Fitting an antibody to a LuxR-type helix-turn-helix domain

A surface of helices and loops, rich in small and nonpolar residues, offers an antibody few charges to pair with. A binder has to cover nonpolar patches while satisfying the exposed backbone between them. The target here presents such a site: it is an HTH luxR-type domain-containing protein from Actinomycetes, and the binder is an antibody Fv.

Target sequence: MAEPPAPGVAALTAQEEQIAQLAASGLTNKEIAHRLFLSHRTVGAHLYRVFPKLGVTSRAGLRDALGSGGSGGRAMPSRTPRPPP

Starting design: VH: QVQLVQSGGGVVQPRRSLRLSCAASGFTLSSYTMHWVRQAPGKGLEWVAVIIVYRGRKYYADSVKGRFTVSRDNSKNTLYLQMNSLRAEDTSVYYCARQGYAPMPGGTVSLYLDTWGQGTLVTVSS VL: QPVLTQPPSASGSPGQRVTISCSGSSSDFAKIYVNWYQQLPGTAPKLLIYSNNKRPSGVPDRFSGSKSGTSASLAISGLQSEDEAVYYCAAPNPRRYHVTVFGGGTKLTVL

In silico complex, binder last:
């Protein structure tokens, strides 16, 4: 088994974040590629690197992973819960 | 050599605390999603916690939520599990594990635990 | 709650072929890749099969995996005494992908 290459950063890059947010909002890879002046394949390649960083297996999990913190976790920036909106 | 070396276990009384350490070598810890998995004596594997790459978000099994905290120290390349309010049922060998991935058809990835630490026994006993 | 179910035990004689089943409780498992871990007595689990049917470097080709629908299978051909271990199937939780679901484990005895 070849170990997948490390992504090179601890967090999403700015472009990865942008692509992930657009995909989570419902845009297809083609629509994202058009908006960002990238190829369809380049968008797909970025999403493959995004998924393991977010702990998801596909686009289906992106909205939850990018939004509010996941189930079972504590809020990291504060020891007190924030009120719901 | 990708390796995870664990320490910090022992015998503790109920309601006390313990911190487990998992030192990584051969890779940058903060670039990988990291898991804690435990195994009670004579029992199967039970997932405990994860810290993912994205914003260091953390998720816990219901059985430990509110009592255990996963964290990492990137300067020491070390993962931690802080275990508070320990109970007899927390007695287990605790493993840290690194998540690997493989791209798959249909725009999906496969996720798996490609490297495991040697395990650390925690015994909660009066 | 998503569950992976394995038989608690299996056995075979040296040289024989043994299969270990792993059944997902939900149709959601049909689109999730299954992995297998081997735990030799007194040791940590080790990745044996990933992505349903792929072998890491160093795992002999007598170990193979397959998946059909929500059911996965580990096959061990040419059974050897050193294969005596507990085998776990595992997959991401199909509803909480950051969470790993483990099967209950199958203790393989080599007769």

Every structure and binding change described here is a computer prediction, not a measurement. HC and LC mark the antibody's heavy and light chains, each numbered sequentially, and residues without a prefix belong to the target. Each mutant is compared with the working design, the best found so far.

HC R57->M + HC T108->F + HC V109->H is predicted to bind far more weakly. HC R57 donates a hydrogen bond to the backbone of A65, which methionine cannot do. HC V109 rests against Y48, F51 and T57 and pairs with the T57 backbone, while HC T108 only grazes that area. The mutant has no reliable placement, but polar histidine and bulky phenylalanine may disturb this fit.

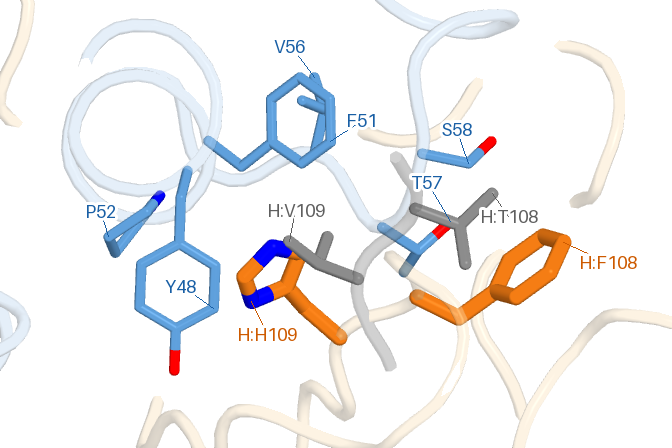
HC V109->H and HC T108->F near Y48, F51 and T57, with old side chains gray, new ones orange and target residues blue. Here and below, any dashes link polar atoms that lie close in one sampled model; a bond that most other predictions lack is treated as absent in the text.

With HC V53->I + HC L111->I, predicted binding is weaker. HC V53 touches A11 and K53, and HC L111 lies against P52 and T57. Both swaps preserve nonpolar character, yet the complex becomes uncertain, suggesting that shape matters at one or both positions.

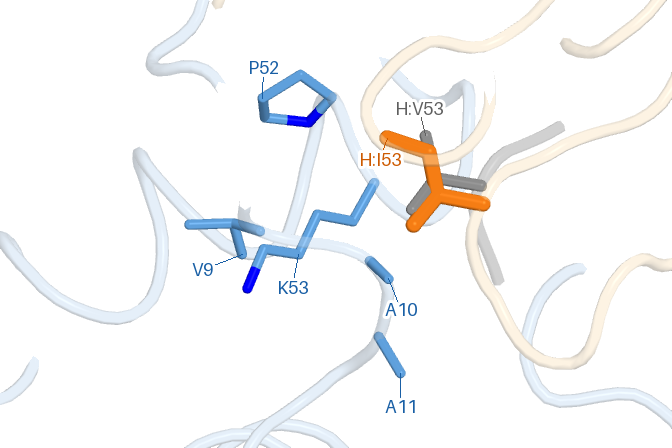
HC V53->I beside A11 and K53.

HC Y54->T + HC R98->K + LC S57->D is predicted to bind much worse, with no dependable pose. Only HC Y54 has steady target contacts: it nestles among L12, L54 and L66 and bonds backbone to backbone with K53. Threonine is probably too small to cover those leucines.

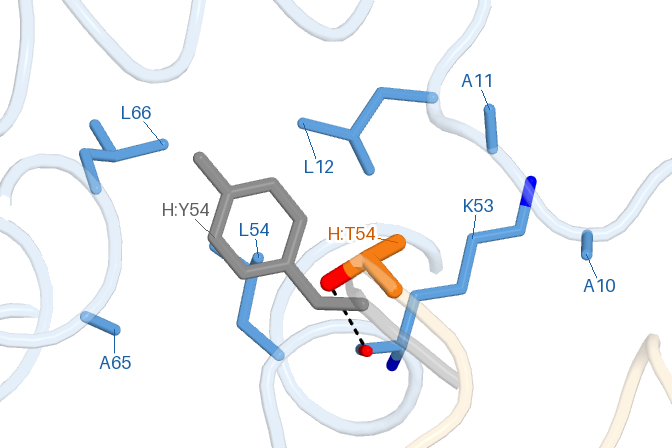
HC Y54->T near L12, L54 and L66.

Predicted binding is also far weaker for HC Y54->N + HC R98->H, again without a trustworthy pose. Small, polar asparagine is a poor match for a leucine cluster. However, both mutants that remove this tyrosine also change HC R98, which could support its loop without touching the target.

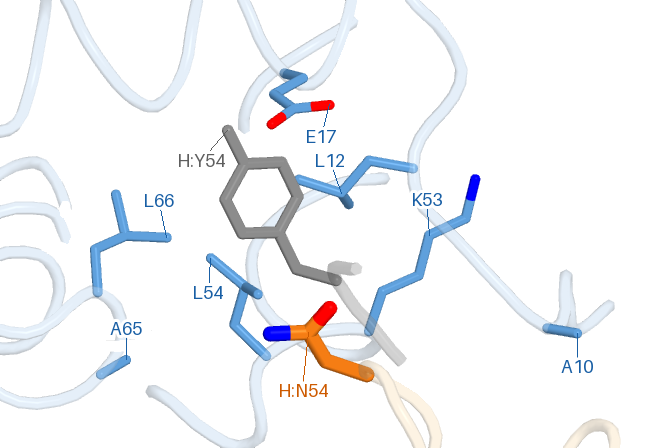
HC Y54->N near L12, E17, L54 and L66.

The mutant HC I52->L + LC P92->T + LC H98->Y is predicted to bind worse. HC I52 leans on L54, while LC P92 and LC H98 brush T57 and G55. Moving a branch point, freeing a proline's backbone or enlarging a ring could each upset the fit, and the uncertain model cannot separate them.

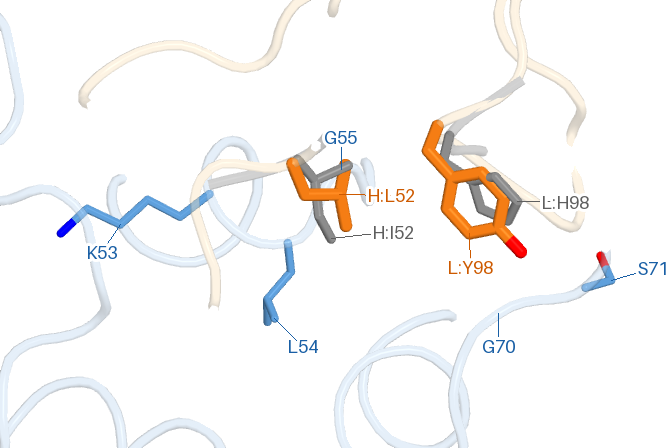
HC I52->L and LC H98->Y near L54 and G55, overlaid on the earlier design's pose.

HC Y32->D + HC R55->N weakens predicted binding. The faint contact between HC Y32 and E3 disappears, and HC N55 skims P7 through A10, where the arginine had no steady partner. The pose shifts and HC T33 loses its hydrogen bond to the P52 backbone. The light new contacts apparently offer too little in return.

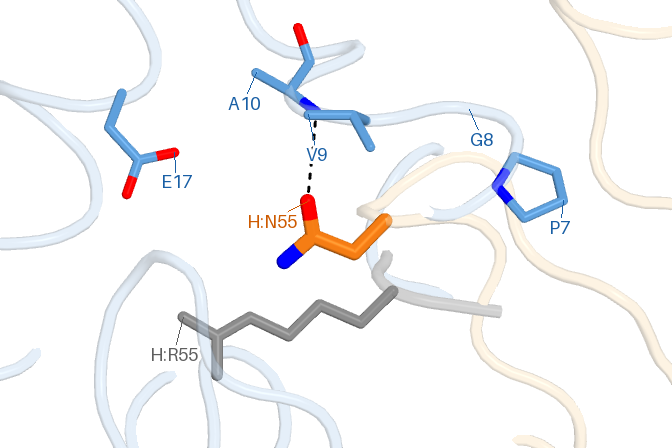
HC R55->N beside P7, G8, V9 and A10.

For HC Y32->N + HC G107->R, the prediction is weaker binding. HC Y32 again gives up its ring, and HC G107, which sits lightly against Y48, F51, T57 and S58, gains a long charged side chain. The placement is unreliable, but that uncharged patch offers arginine no obvious partner.

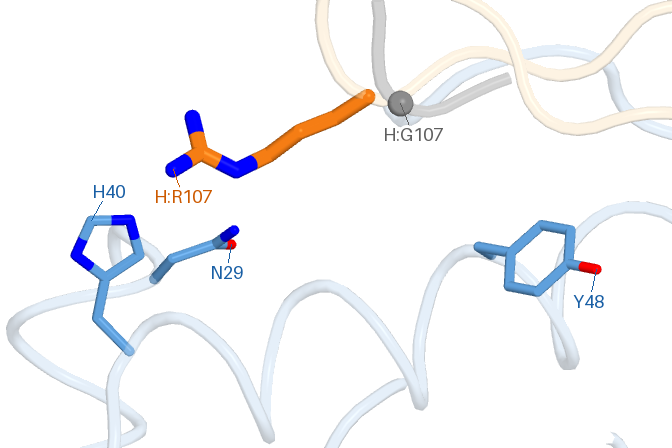
HC G107->R with N29, H40 and Y48.

HC K58->Q + HC L111->V is predicted to bind more weakly, and its pose is unresolved. HC K58 has no lasting contact, so suspicion falls on HC L111. Like isoleucine, valine branches close to the backbone and may not reach across P52 and T57 as leucine does.

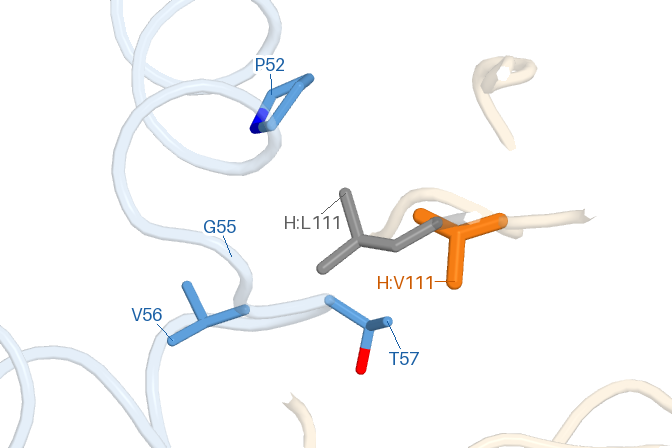
HC L111->V near P52 and T57.

Predicted binding is much weaker after HC R57->P + HC Y101->R. Proline cannot supply the hydrogen bond to A65, and arginine replaces a ring that lies against P52. Aromatic rings stack well on proline, so either loss could explain why no convincing complex emerges.

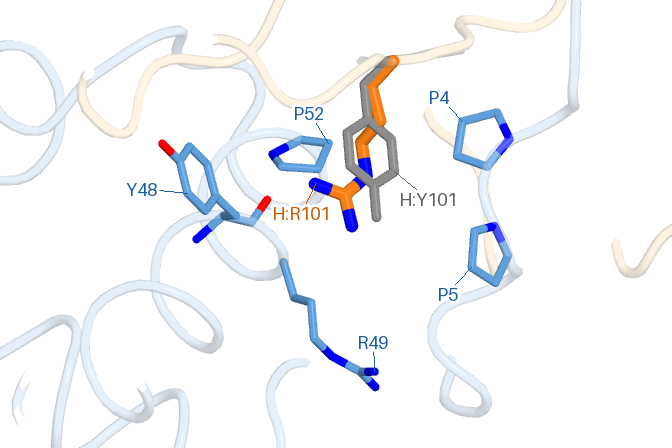
HC Y101->R near P5, R49 and P52, overlaid on the earlier design's pose.

HC Y32->Q + HC V53->Y + LC Y50->W is predicted to bind far worse. HC Y32 makes only a glancing contact and LC Y50 no steady one, whereas HC V53 fits against A11 and K53. Tyrosine may crowd that spot, although the model is too uncertain to show it.

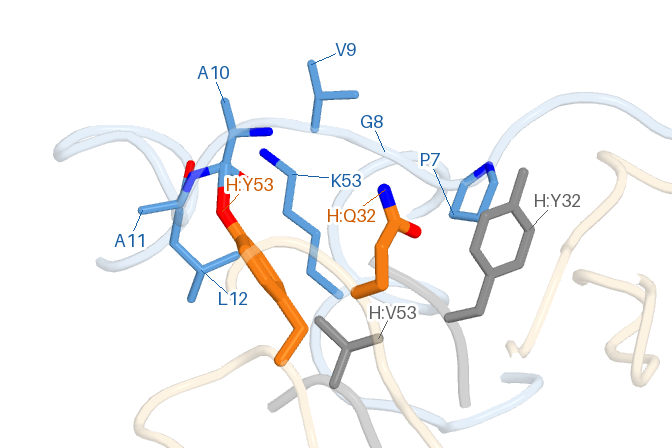
HC V53->Y and HC Y32->Q near P7 through L12 and K53.

With HC Y101->I + LC Y97->L, predicted binding is far weaker and the pose unreliable. The original rings cover P52 and V56, respectively. Both replacements are nonpolar but lack a flat face and a hydrogen-bonding group, so hydrophobicity alone seems insufficient at one or both sites.

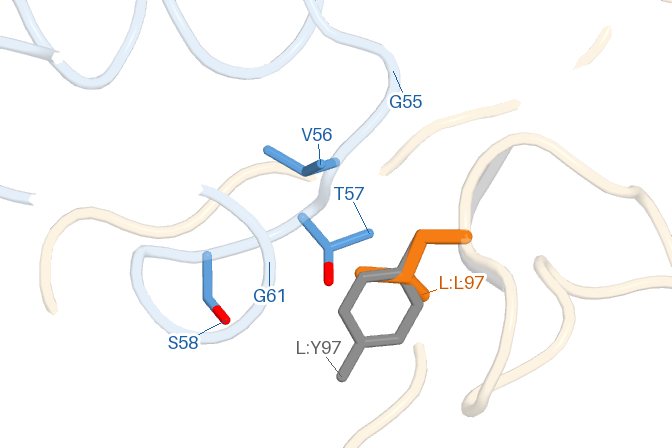
LC Y97->L near V56 and T57, overlaid on the earlier design's pose.

HC I52->R + HC Y101->F is predicted to bind much more weakly, with no settled placement. Arginine brings a charge to the nonpolar contact with L54, which seems the likelier problem. Phenylalanine keeps a ring for P52, but the lost hydroxyl could also matter.

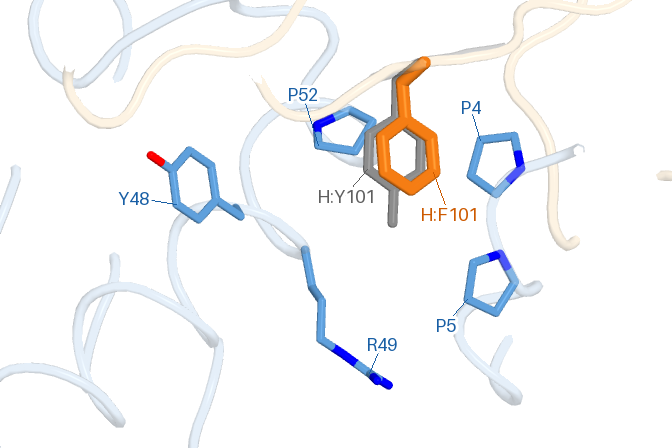
HC Y101->F near P5 and P52, overlaid on the earlier design's pose.

HC P103->R + LC Y97->H is predicted to bind more tightly and becomes the working design. HC R103 touches Y48, as proline did. LC H97 keeps the V56 contact, adds T57, A60 and G61, and hydrogen-bonds to both the side chain and backbone of T57. A compact polar ring plausibly suits this loop, though the swaps are not tested separately.

The pose also shifts. HC S31 meets G8 and pairs with the V9 backbone, and HC Y32 reaches P7, while HC T33 and HC L111 let go of P52.

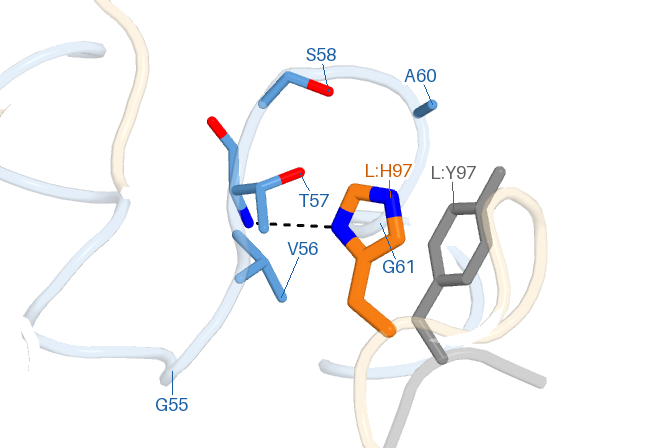
LC Y97->H beside V56, T57, A60 and G61.

On this background, HC S31->E + HC Y101->Q + HC L111->Q is predicted to bind far worse. HC S31 sits close to G8 and V9, HC Y101 now spans P7, V9 and P52, and HC L111 covers G55 through T57. No credible pose remains, perhaps because charged or polar groups now face largely nonpolar surfaces.

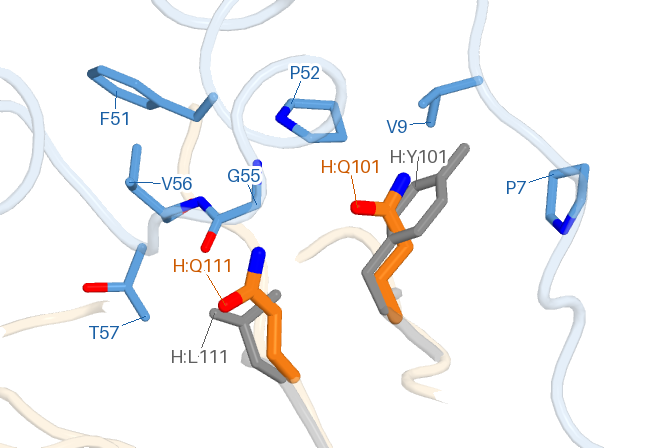
HC Y101->Q and HC L111->Q near P7, P52 and T57, overlaid on the earlier design's pose.

Predicted binding is stronger with LC A30->G + LC H98->Q, and both swaps are carried forward. LC position 30 has no steady contact before or after. LC H98 hydrogen-bonds to D64 in the outgoing design, whereas LC Q98 bonds to the backbones of L54 and G55 and rests against G55. The pose moves and HC R57 loses contact with L66. Glutamine's flexible amide probably suits the exposed backbone here.

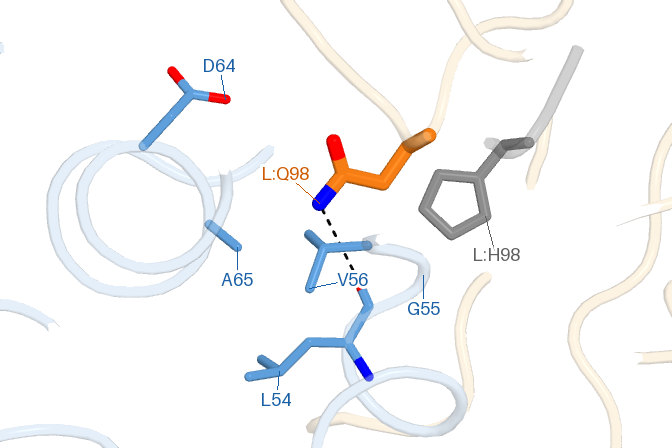
LC H98->Q near L54, G55 and D64.

HC R103->Q + HC G107->I + HC D114->N is predicted to bind better and becomes the working design. HC I107 retains glycine's backbone hydrogen bond to Y48 and adds contacts with G44, L47, Y48 and F51. Covering this nonpolar patch is a plausible source of the gain, though all three swaps arrive together. HC Q103 still touches Y48, and HC N114 newly grazes A6. As the pose adjusts, HC Y32 reaches A6, and HC Y101 lies against P7 and pairs with the P5 backbone.

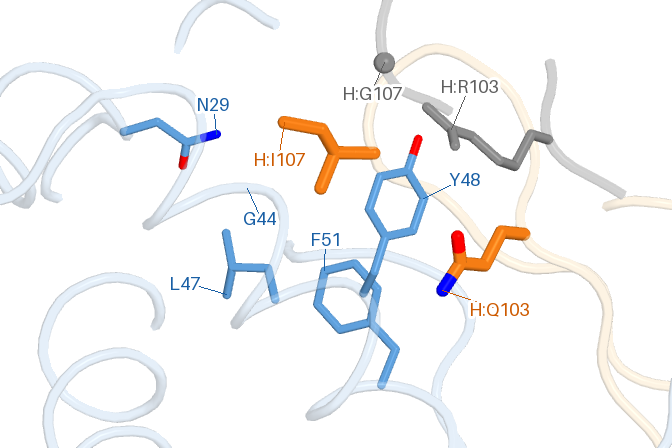
HC G107->I and HC R103->Q near G44, L47, Y48 and F51.

LC P92->I + LC Q98->E is predicted to bind far more weakly. LC I92 preserves the T57 contact, but LC E98 loses the hold on L54 and G55. Glutamate cannot donate a hydrogen bond to a backbone carbonyl and may be repelled by D64. Elsewhere, the LC R96 salt bridge to D64 breaks, as do the contacts of HC Y112 with P5 and LC S57 with A2.

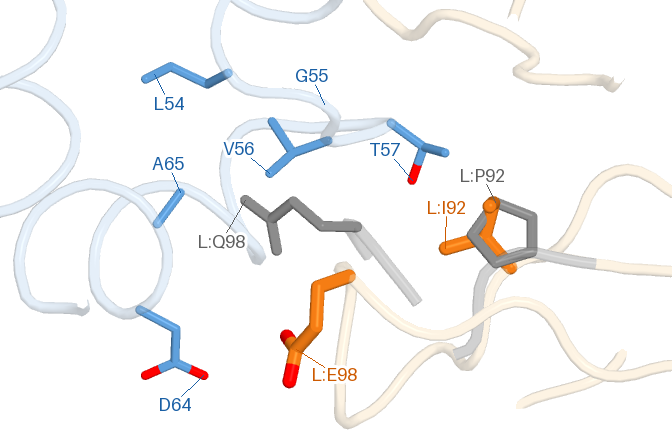
LC Q98->E and LC P92->I near L54, G55, T57 and D64.

The best design therefore differs from the start by HC P103->Q + HC G107->I + HC D114->N + LC A30->G + LC Y97->H + LC H98->Q. It is predicted to bind far more tightly, with a confidently modelled interface.

Final design: VH: QVQLVQSGGGVVQPRRSLRLSCAASGFTLSSYTMHWVRQAPGKGLEWVAVIIVYRGRKYYADSVKGRFTVSRDNSKNTLYLQMNSLRAEDTSVYYCARQGYAQMPGITVSLYLNTWGQGTLVTVSS VL: QPVLTQPPSASGSPGQRVTISCSGSSSDFGKIYVNWYQQLPGTAPKLLIYSNNKRPSGVPDRFSGSKSGTSASLAISGLQSEDEAVYYCAAPNPRRHQVTVFGGGTKLTVL

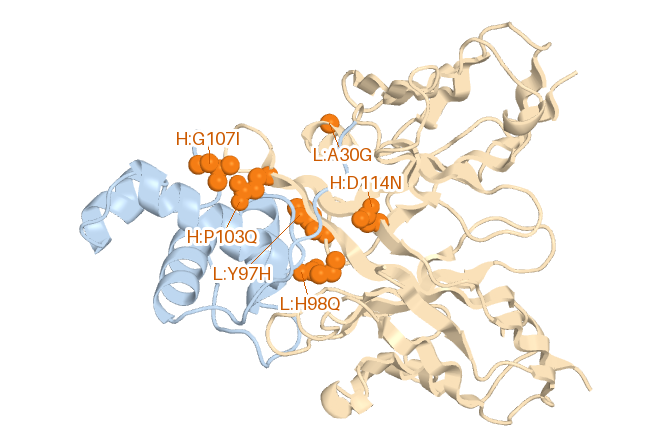
The final complex, with the target pale blue, the binder pale orange and side chains that differ from the start as orange spheres.

For this target, the predictions favor well-shaped nonpolar cover: isoleucine at HC 107 against L47, Y48 and F51, with HC V109 and HC L111 beside T57, HC I52 on L54 and HC V53 on V9. They favor tyrosine at HC 54 for the leucine cluster, and at HC 32, 101 and 112 along the proline-rich N-terminal segment. The L54 to T57 stretch suits neutral hydrogen-bond donors, namely histidine at LC 97 and glutamine at LC 98, while HC R57 serves the A65 backbone and LC R96 pairs with D64.

The predictions disfavor giving up the HC tyrosine rings, putting charges on nonpolar patches, placing an acid at LC 98, and even modest reshaping of HC 52, 53 and 111. Because every mutant combines swaps, each preference for a single position remains an inference.